# Designing an antibody Fv against a Bacteroidota acyl carrier protein

Target sequence: MKENEKYSQLKNIVAAYLPEDIKVDSITENSDFTGELNINSANLVDIVLDLEDAFDIRLENEDMDRMKTVGDALRIINAKLVE

Starting heavy (HC) and light (LC) variable domains, each numbered sequentially: VH: QVQLVESGGGVVQPGRSLRLSCAASGFTLSDYFIHWVRQAPGKGLEWVALIRTSGRRTYYADSVKGRFTISRDNSKNTVYLQVNTLRAEDTALYYCARLPVLFGGKILSDDTYWGQGTLVTVSS VL: QSVLTQPPSVSAAPGQMVTISCSGSSSNSGLRGLSWYQHLPGTAPKLLIYDINKRPSGIPDRFSGSKSGTSVTLGITGLQTGDEADYYCGTALGFGSIYVFGGGTKLTVL

Here is the predicted structure of the unmutated complex.
């Protein structure tokens, strides 16, 4: 899967959990899940599960602890796909 | 103001069914996991069921698997617990609750809240 | 089943200190994110401590939490008669697919 396809799929997954006042087109790799996208812990857990399903990967607690921004999520996905 | 209000409890005979409701106000229900937790007379708290934000992921305690079904209607800001094939040991005060959510190794916020409970009595 | 073990009761005089332990038998989560609840008779349970040692807003600092090995401890100093309640530890397991409570501890203030 090409990098831009992974990023687009990641954004589509995140979009399902955005507050109504935040548009998916405003997401950048630096977008902070909790501070800028206003996504709470419960939605973050469900985002992780949706990422695991979509990319056929498995995230660990250490991965979740590092996952602050959309770019962090993309880097974690890329690392898991190589394993 | 955050509120969770349980309803639908009552006195029923063994083998019957009830539908418990948890009406939410003061917050967007679709952003939260909702649990059901019960307490039988003279006993401790027992976790019963969990529904995640989308409602597609549900989980149950072994004691209720196959008999209880948790669901949500986010448009009505309400979570339900269908309690089927009731037994005497299901007699309890049933709470709905937002409980702490673990993300990785940490809980990121303390937005926990409990309702006041609805009583189910299973008696012949 | 009973993943979290608490003493069934503890007691102390007003003004004294008490601790309540919560032990995992072989928890693979390592008791991560363990929280404490106060359950006063006739009321809903209330969060006292979350994530081992963090206090929610409105909880006085005489309530504290700590962890050592596979054991987590709730500490209560300056005991008051209003602290007489049942206390539960609880945690999420299986990436939050289940939640478990300890058996509860009855605190008596004598």
């Amino acid at each position: 899967m090409k990098e831009n396809e992974k990023y687009s799929q990641l954004k589509n997954i995140v979009a399902a959990y955005l507050p109504e006042d935040i548009k998916v087109d405003s997401i950048t790799e630096n977008s902070d899940f909790t501070g800028e996208l206003n996504i709470n812990s419960a939605n973050l857990v469900d985002i992780v599960l949706d990422l695991e399903d979509a990319f056929d990967i498995r995230l660990e607690n250490e991965d979740m602890d590092r996952m602050k921004t959309v770019g962090d999520a993309l880097r974690i996905i890329n690392a898991k796909l190589v394993e | 103001q955050v509120q969770l209000v349980e309803s639908g409890g009552g006195v029923v005979q063994p083998g019957r069914s009830l539908r418990l409701s948890c009406a939410a106000s003061g917050f967007t229900l679709s952003d939260y996991f909702i649990h059901w937790v019960r307490q039988a007379p003279g006993k401790g708290l027992e976790w019963v069921a969990l529904i995640r934000t989308s409602g597609r992921r549900t989980y149950y305690a072994d004691s209720v698997k196959g008999r209880f079904t948790i669901s949500r209607d986010n448009s009505k800001n309400t979570v339900y617990l269908q309690v089927n094939t009731l037994r005497a040991e299901d007699t309890a005060l049933y709470y709905c609750a937002r409980l702490p959510v673990l993300f990785g190794g940490k809980i990121l916020s303390d937005d926990t809240y409990w309702g006041q409970g609805t009583l189910v009595t299973v008696s012949s | 089943q009973s993943v979290l073990t608490q003493p069934p009761s503890v007691s102390a005089a007003p003004g004294q200190m008490v601790t309540i332990s919560c032990s995992g038998s072989s928890s693979n989560s390592g008791l991560r994110g363990l929280s404490w609840y106060q359950h006063l008779p006739g009321t809903a349970p209330k969060l006292l401590i979350y994530d081992i040692n963090k206090r929610p807003s409105g909880i006085p600092d005489r309530f504290s939490g700590s962890k050592s090995g596979t054991s987590v401890t709730l500490g209560i100093t300056g005991l008051q008669t209003g602290d007489e309640a049942d206390y539960y530890c609880g945690t999420a397991l299986g990436f939050g697919s289940i939640y478990v409570f300890g058996g509860g501890t009855k605190l008596t203030v004598l």

All structures and effects on binding here are a model's predictions, not measurements.

## HC F33→Y and HC L108→I

True or false: these swaps change predicted binding very little. False; it falls sharply from the baseline, the best design so far.

HC F33, in CDR-H1, rests against target A42, V45 and D46, while HC L108, in CDR-H3, only grazes S41 and L44. The mutant has no reliable pose. Tyrosine's hydroxyl may crowd a snug site, but either swap could be responsible.

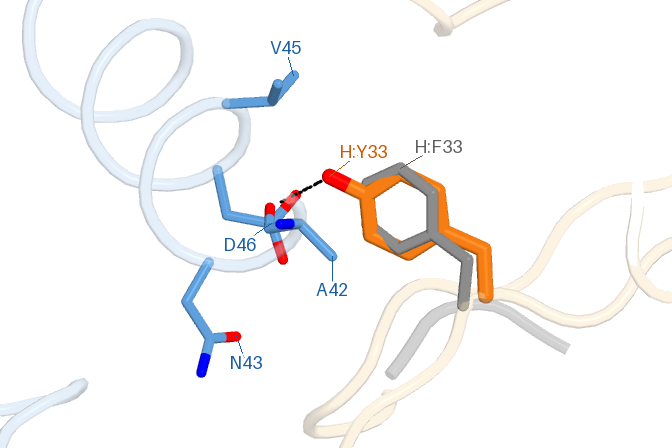
HC F33→Y beside target A42, N43, V45 and D46, with the old side chain gray, the new one orange and the target blue. Throughout, dashed lines are the polar contacts of just the one model drawn; the discussion ignores those that don't recur across predictions.

## HC Y32→L and HC T53→V

Is binding preserved in this mutant? No, it is predicted to be greatly reduced.

HC Y32, in CDR-H1, skims target N40 and A42. HC T53, in CDR-H2, packs against target A42 and hydrogen-bonds to N43 and D46. The model cannot place the mutant confidently. Valine has threonine's shape without its hydroxyl, so lost hydrogen bonding is a plausible cause.

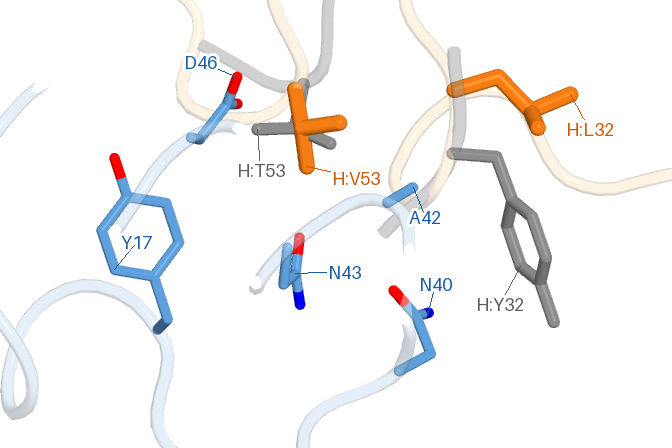
HC T53→V and HC Y32→L near target N40, A42, N43 and D46.

## HC V101→I and HC F103→L

Can I order this pair without worrying about losing binding? No, expect a large drop.

In the baseline's CDR-H3, HC V101 meets target S41 and A42, and HC F103 fills a hydrophobic patch of L44, V45, V48, M64 and M67. No dependable pose remains. Both swaps stay nonpolar, which suggests that shape matters here too.

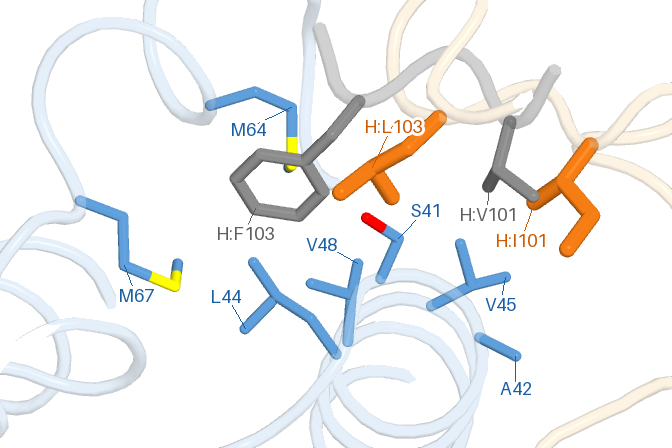
HC F103→L and HC V101→I with target S41, A42, L44, V45, V48, M64 and M67.

## HC Y32→T and LC F95→S

True or false: this mutant should bind much like the baseline. False; predicted binding deteriorates.

In CDR-L3, LC F95 leans on target M64, whereas serine touches L49 and hydrogen-bonds to D53. HC position 32 stays peripheral. The pose shifts: HC R52 gains a salt bridge to target D50, but HC D31 loses its bond to N40 and HC F33 leaves A42. The new polar contacts apparently fail to compensate.

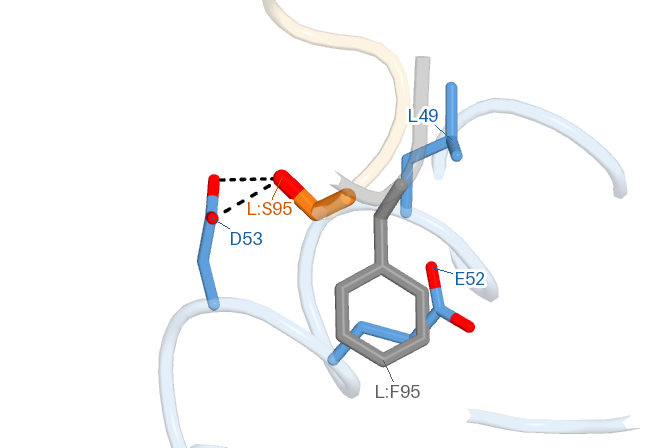
LC F95→S near target L49, E52 and D53, with the old binder laid onto the new pose.

## HC S30→G and HC F103→M

Does binding survive these swaps? It is predicted to weaken severely.

HC S30, in CDR-H1, only brushes target N43, while HC F103 occupies the hydrophobic patch. The mutant's placement is uncertain. Flexible methionine may replace a flat ring poorly, though glycine could also loosen CDR-H1.

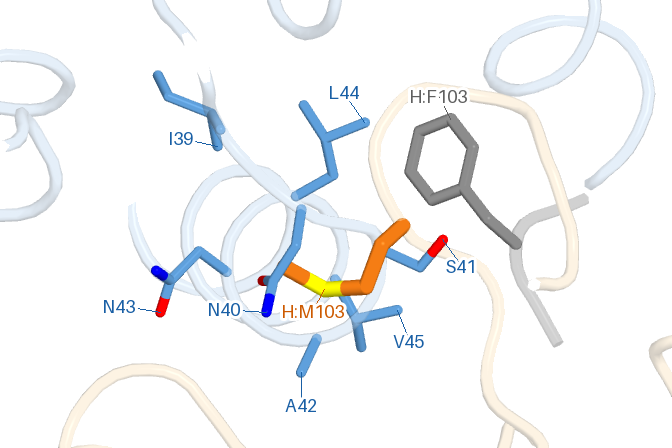
HC F103→M near target S41, A42, L44 and V45, with the mutant laid onto the baseline's pose.

## HC L108→Y and LC F95→I

Can I order this mutant and expect to keep binding? No, binding likely drops.

The baseline has HC L108 at the edge of target S41 and L44, and LC F95 against M64. Tyrosine may be too bulky for that edge, but without a trustworthy mutant pose, the contacts cannot say which swap hurts.

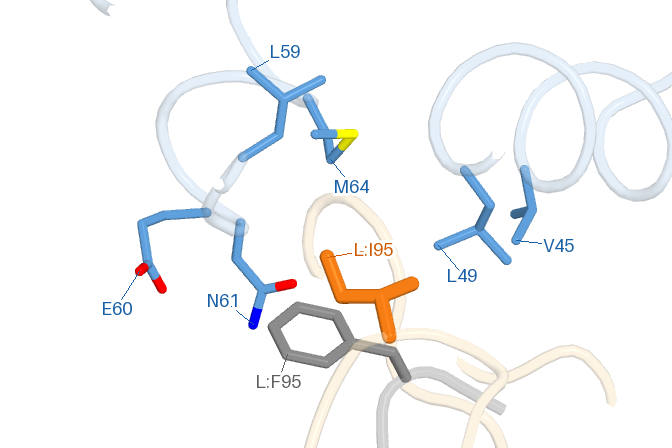
LC F95→I near target V45, L49, L59, E60, N61 and M64.

## HC R52→S and HC R57→H

True or false: replacing these arginines hardly alters predicted binding. False; it improves, and this mutant becomes the baseline.

In CDR-H2, HC R52 forms a salt bridge with target D46, and HC R57 with D50 and D53. Serine instead hydrogen-bonds to D46, while histidine bonds to D50 and keeps the packing on L49. HC S54 gains a backbone hydrogen bond to target D46, HC T53 packs against N43, and HC F33 reaches L49. Shorter side chains may let the loop settle closer, outweighing the lost salt bridges.

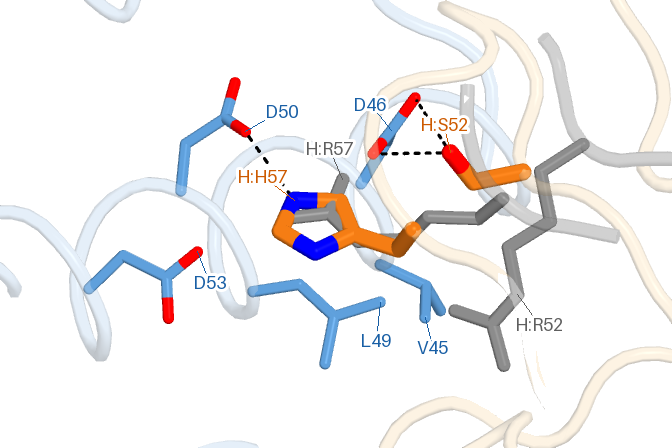
HC R57→H and HC R52→S facing target D46, L49, D50 and D53.

## HC D31→N and HC S54→A

Is binding preserved with this pair? No, the model predicts a reduction.

HC position 31, in CDR-H1, goes from light contact to a backbone hydrogen bond with target N40. Alanine at HC 54 keeps the backbone bond to target D46 but loses the one made by serine's hydroxyl, the likelier cost. HC F33 also slips off target L49.

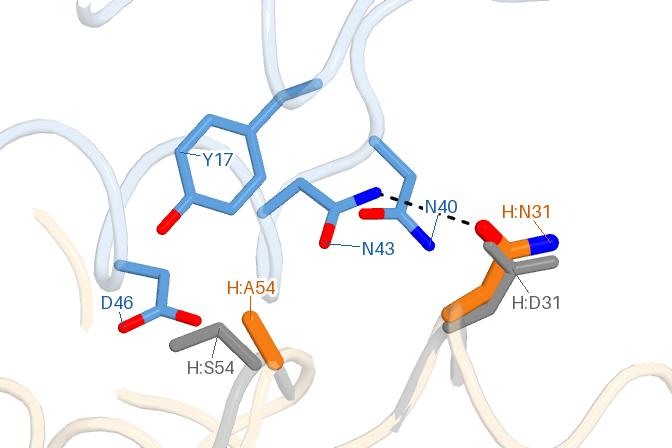
HC D31→N and HC S54→A near target N40, N43 and D46.

## HC D31→K and LC G96→T

Can I order these swaps without sacrificing binding? Yes, predicted binding holds about steady, though the baseline stays unchanged.

HC K31 makes a backbone hydrogen bond to target N40, and LC position 96, in CDR-L3, grazes L49 as well as V45. LC F95 gains a backbone bond to target N61, while HC F33 loses packing on D46 and L49. Gains and losses seem to cancel.

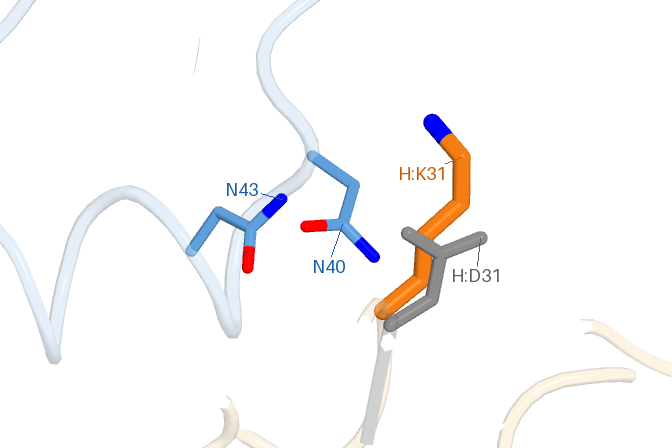
HC D31→K beside target N40 and N43.

## HC Y32→F and LC F95→I

True or false: this pair leaves predicted binding nearly untouched. False; it strengthens, and both swaps carry forward.

HC position 32 still just skims target A42. LC F95 lies against target V48, L49, E52 and M64; isoleucine contacts L49, E60 and M64, and neighboring LC G94 gains a backbone bond to N61. The branched side chain may seat CDR-L3 better. Its earlier loss came with a different partner swap and baseline, so context appears to matter.

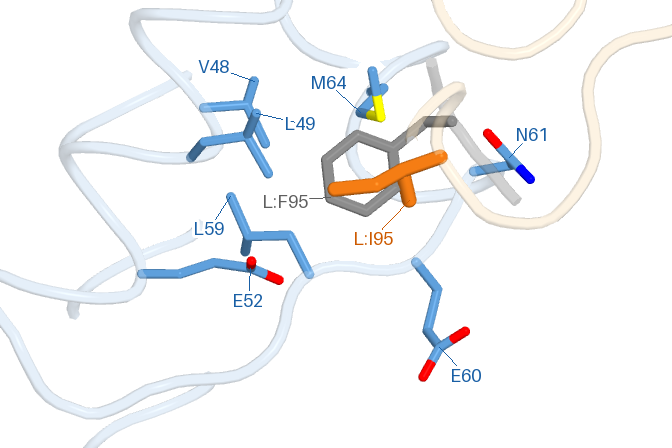
LC F95→I among target V48, L49, E52, E60, N61 and M64.

## HC T53→S and HC G104→L

Does this mutant retain binding? No, the predicted loss is large.

Serine at HC 53 keeps the hydrogen bonds to target N43 and D46 but, lacking threonine's methyl, loses packing on A42 and N43. HC G104, in CDR-H3, passes lightly over target N61, M64 and D65; leucine brushes only M64. Lost packing or a strained loop could each explain the result.

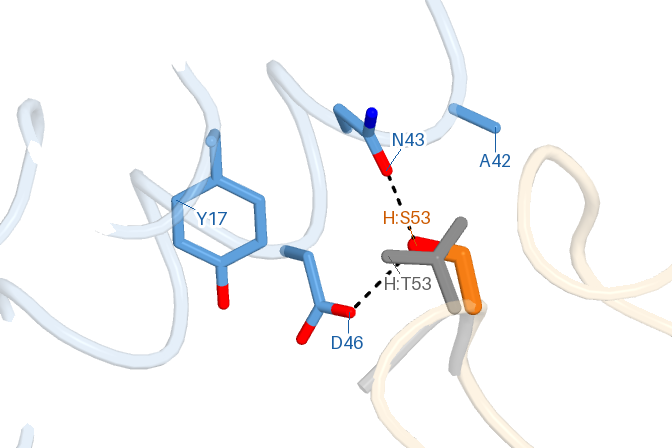
HC T53→S near target A42, N43 and D46.

## HC T53→N and HC G104→A

Can I safely order this pair? No, binding is expected to fall steeply.

Asparagine at HC 53 packs against target A42, N43 and D46 and still bonds to N43, but the hydrogen bonds to D46 vanish. Alanine at HC 104 grazes target M64 and D65. Threonine seems to supply packing and bonding together, although the glycine swap again clouds the attribution.

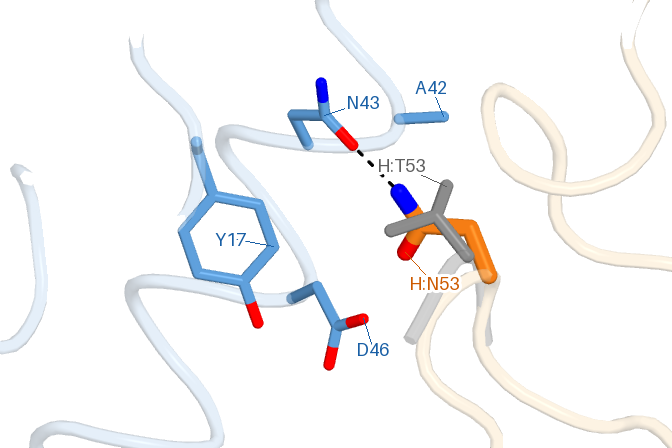
HC T53→N near target A42, N43 and D46.

## HC F103→L and HC G104→Q

True or false: these swaps make little difference to predicted binding. False; it declines.

Leucine at HC 103 keeps target L44 and M64 and adds S41, but gives up V45 and V48. Glutamine at HC 104 hydrogen-bonds to the backbone of target M67. Elsewhere, LC I95 gains packing while LC G94 loses its bond to target N61. Poorer filling of the hydrophobic patch may outweigh the gains.

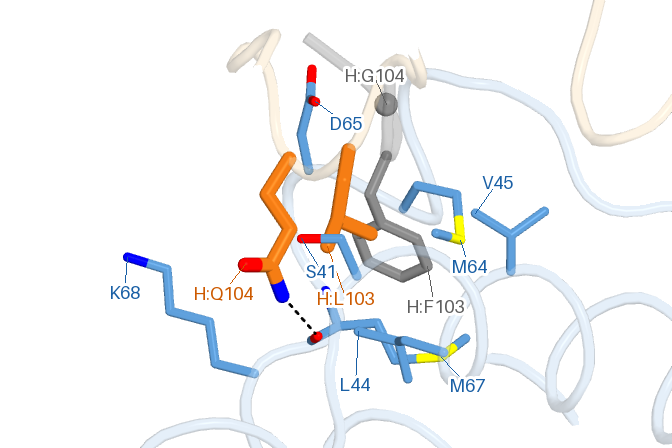
HC F103→L and HC G104→Q near target S41, L44, V45, M64 and M67.

## HC G105→D and LC G96→R

Is binding preserved here? Preserved and improved, the model predicts, so this becomes the baseline.

In CDR-H3, aspartate at HC 105 keeps glycine's backbone bond to target D65 and adds packing there, despite their like charges. LC position 96 goes from no stable contact to a salt bridge with target E52, although positive R58 is close. LC I95 also extends onto target L59 and N61, while LC G94 loses its N61 bond. The salt bridge and packing plausibly outweigh the repulsions, but neither swap is tested alone.

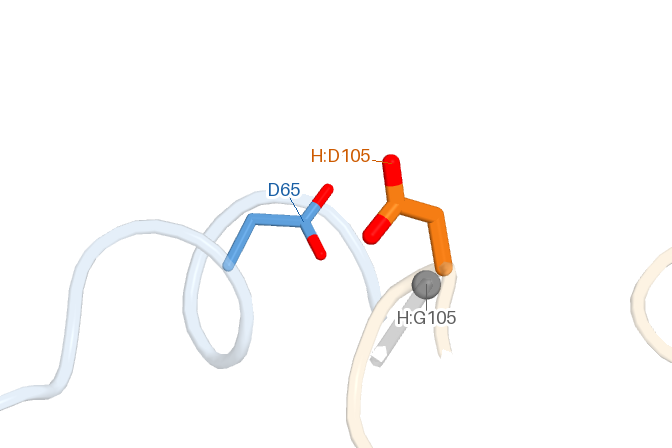
HC G105→D beside target D65.

## HC H57→T and HC Y59→I

Can I order this mutant without fear of weaker binding? No, a drop is predicted.

Threonine at HC 57 still packs against target L49 but loses the hydrogen bond to D50, probably because it is too short. In the same loop, HC position 59 loses its faint touch on target L49. LC R96 picks up packing there, evidently too little to compensate.

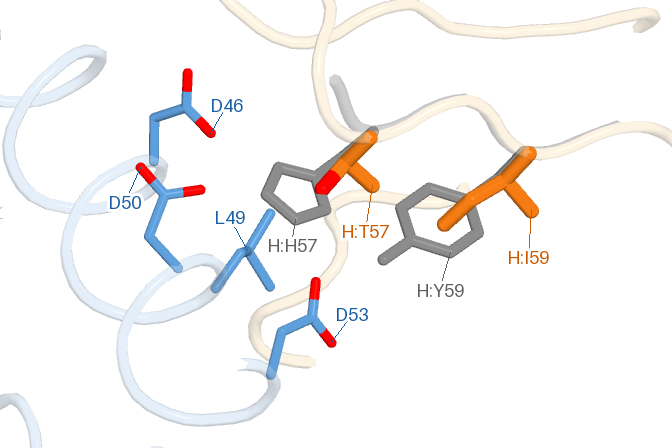
HC H57→T and HC Y59→I near target D46, L49, D50 and D53.

## What this target wants

The best design carries HC Y32→F, R52→S, R57→H and G105→D, plus LC F95→I and G96→R. It has a confident modelled interface and is predicted to bind far better than the start.

Final sequences: VH: QVQLVESGGGVVQPGRSLRLSCAASGFTLSDFFIHWVRQAPGKGLEWVALISTSGRHTYYADSVKGRFTISRDNSKNTVYLQVNTLRAEDTALYYCARLPVLFGDKILSDDTYWGQGTLVTVSS VL: QSVLTQPPSVSAAPGQMVTISCSGSSSNSGLRGLSWYQHLPGTAPKLLIYDINKRPSGIPDRFSGSKSGTSVTLGITGLQTGDEADYYCGTALGIRSIYVFGGGTKLTVL

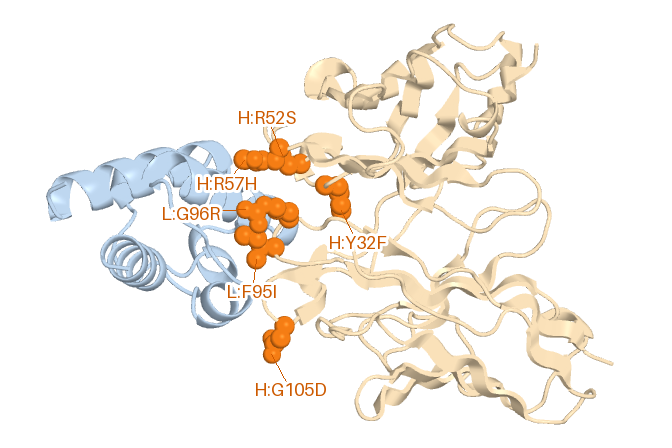
The final complex, with the target pale blue, the binder pale orange and changed side chains as orange spheres.

The predictions favor phenylalanine at HC 103, on the hydrophobic patch of target L44, V45, V48, M64 and M67, and at HC 33, against A42, V45 and D46. Around target D46, they favor small hydroxyl side chains: HC S52, T53 and S54. HC H57 suits target L49 and D50, and LC I95 covers L49, L59 and M64.

Positive charge appears useful at particular sites: HC R56 pairs with target D50, LC R96 with E52, and LC R32 with D65. Yet this acidic surface does not reward every arginine, since the model prefers shorter residues at HC 52 and 57.

The predictions discourage replacing HC F33, T53, F103 or G104, or removing the hydrogen-bonding groups at HC 54 and 57. Because every swap comes paired with another, each single-position preference remains an inference.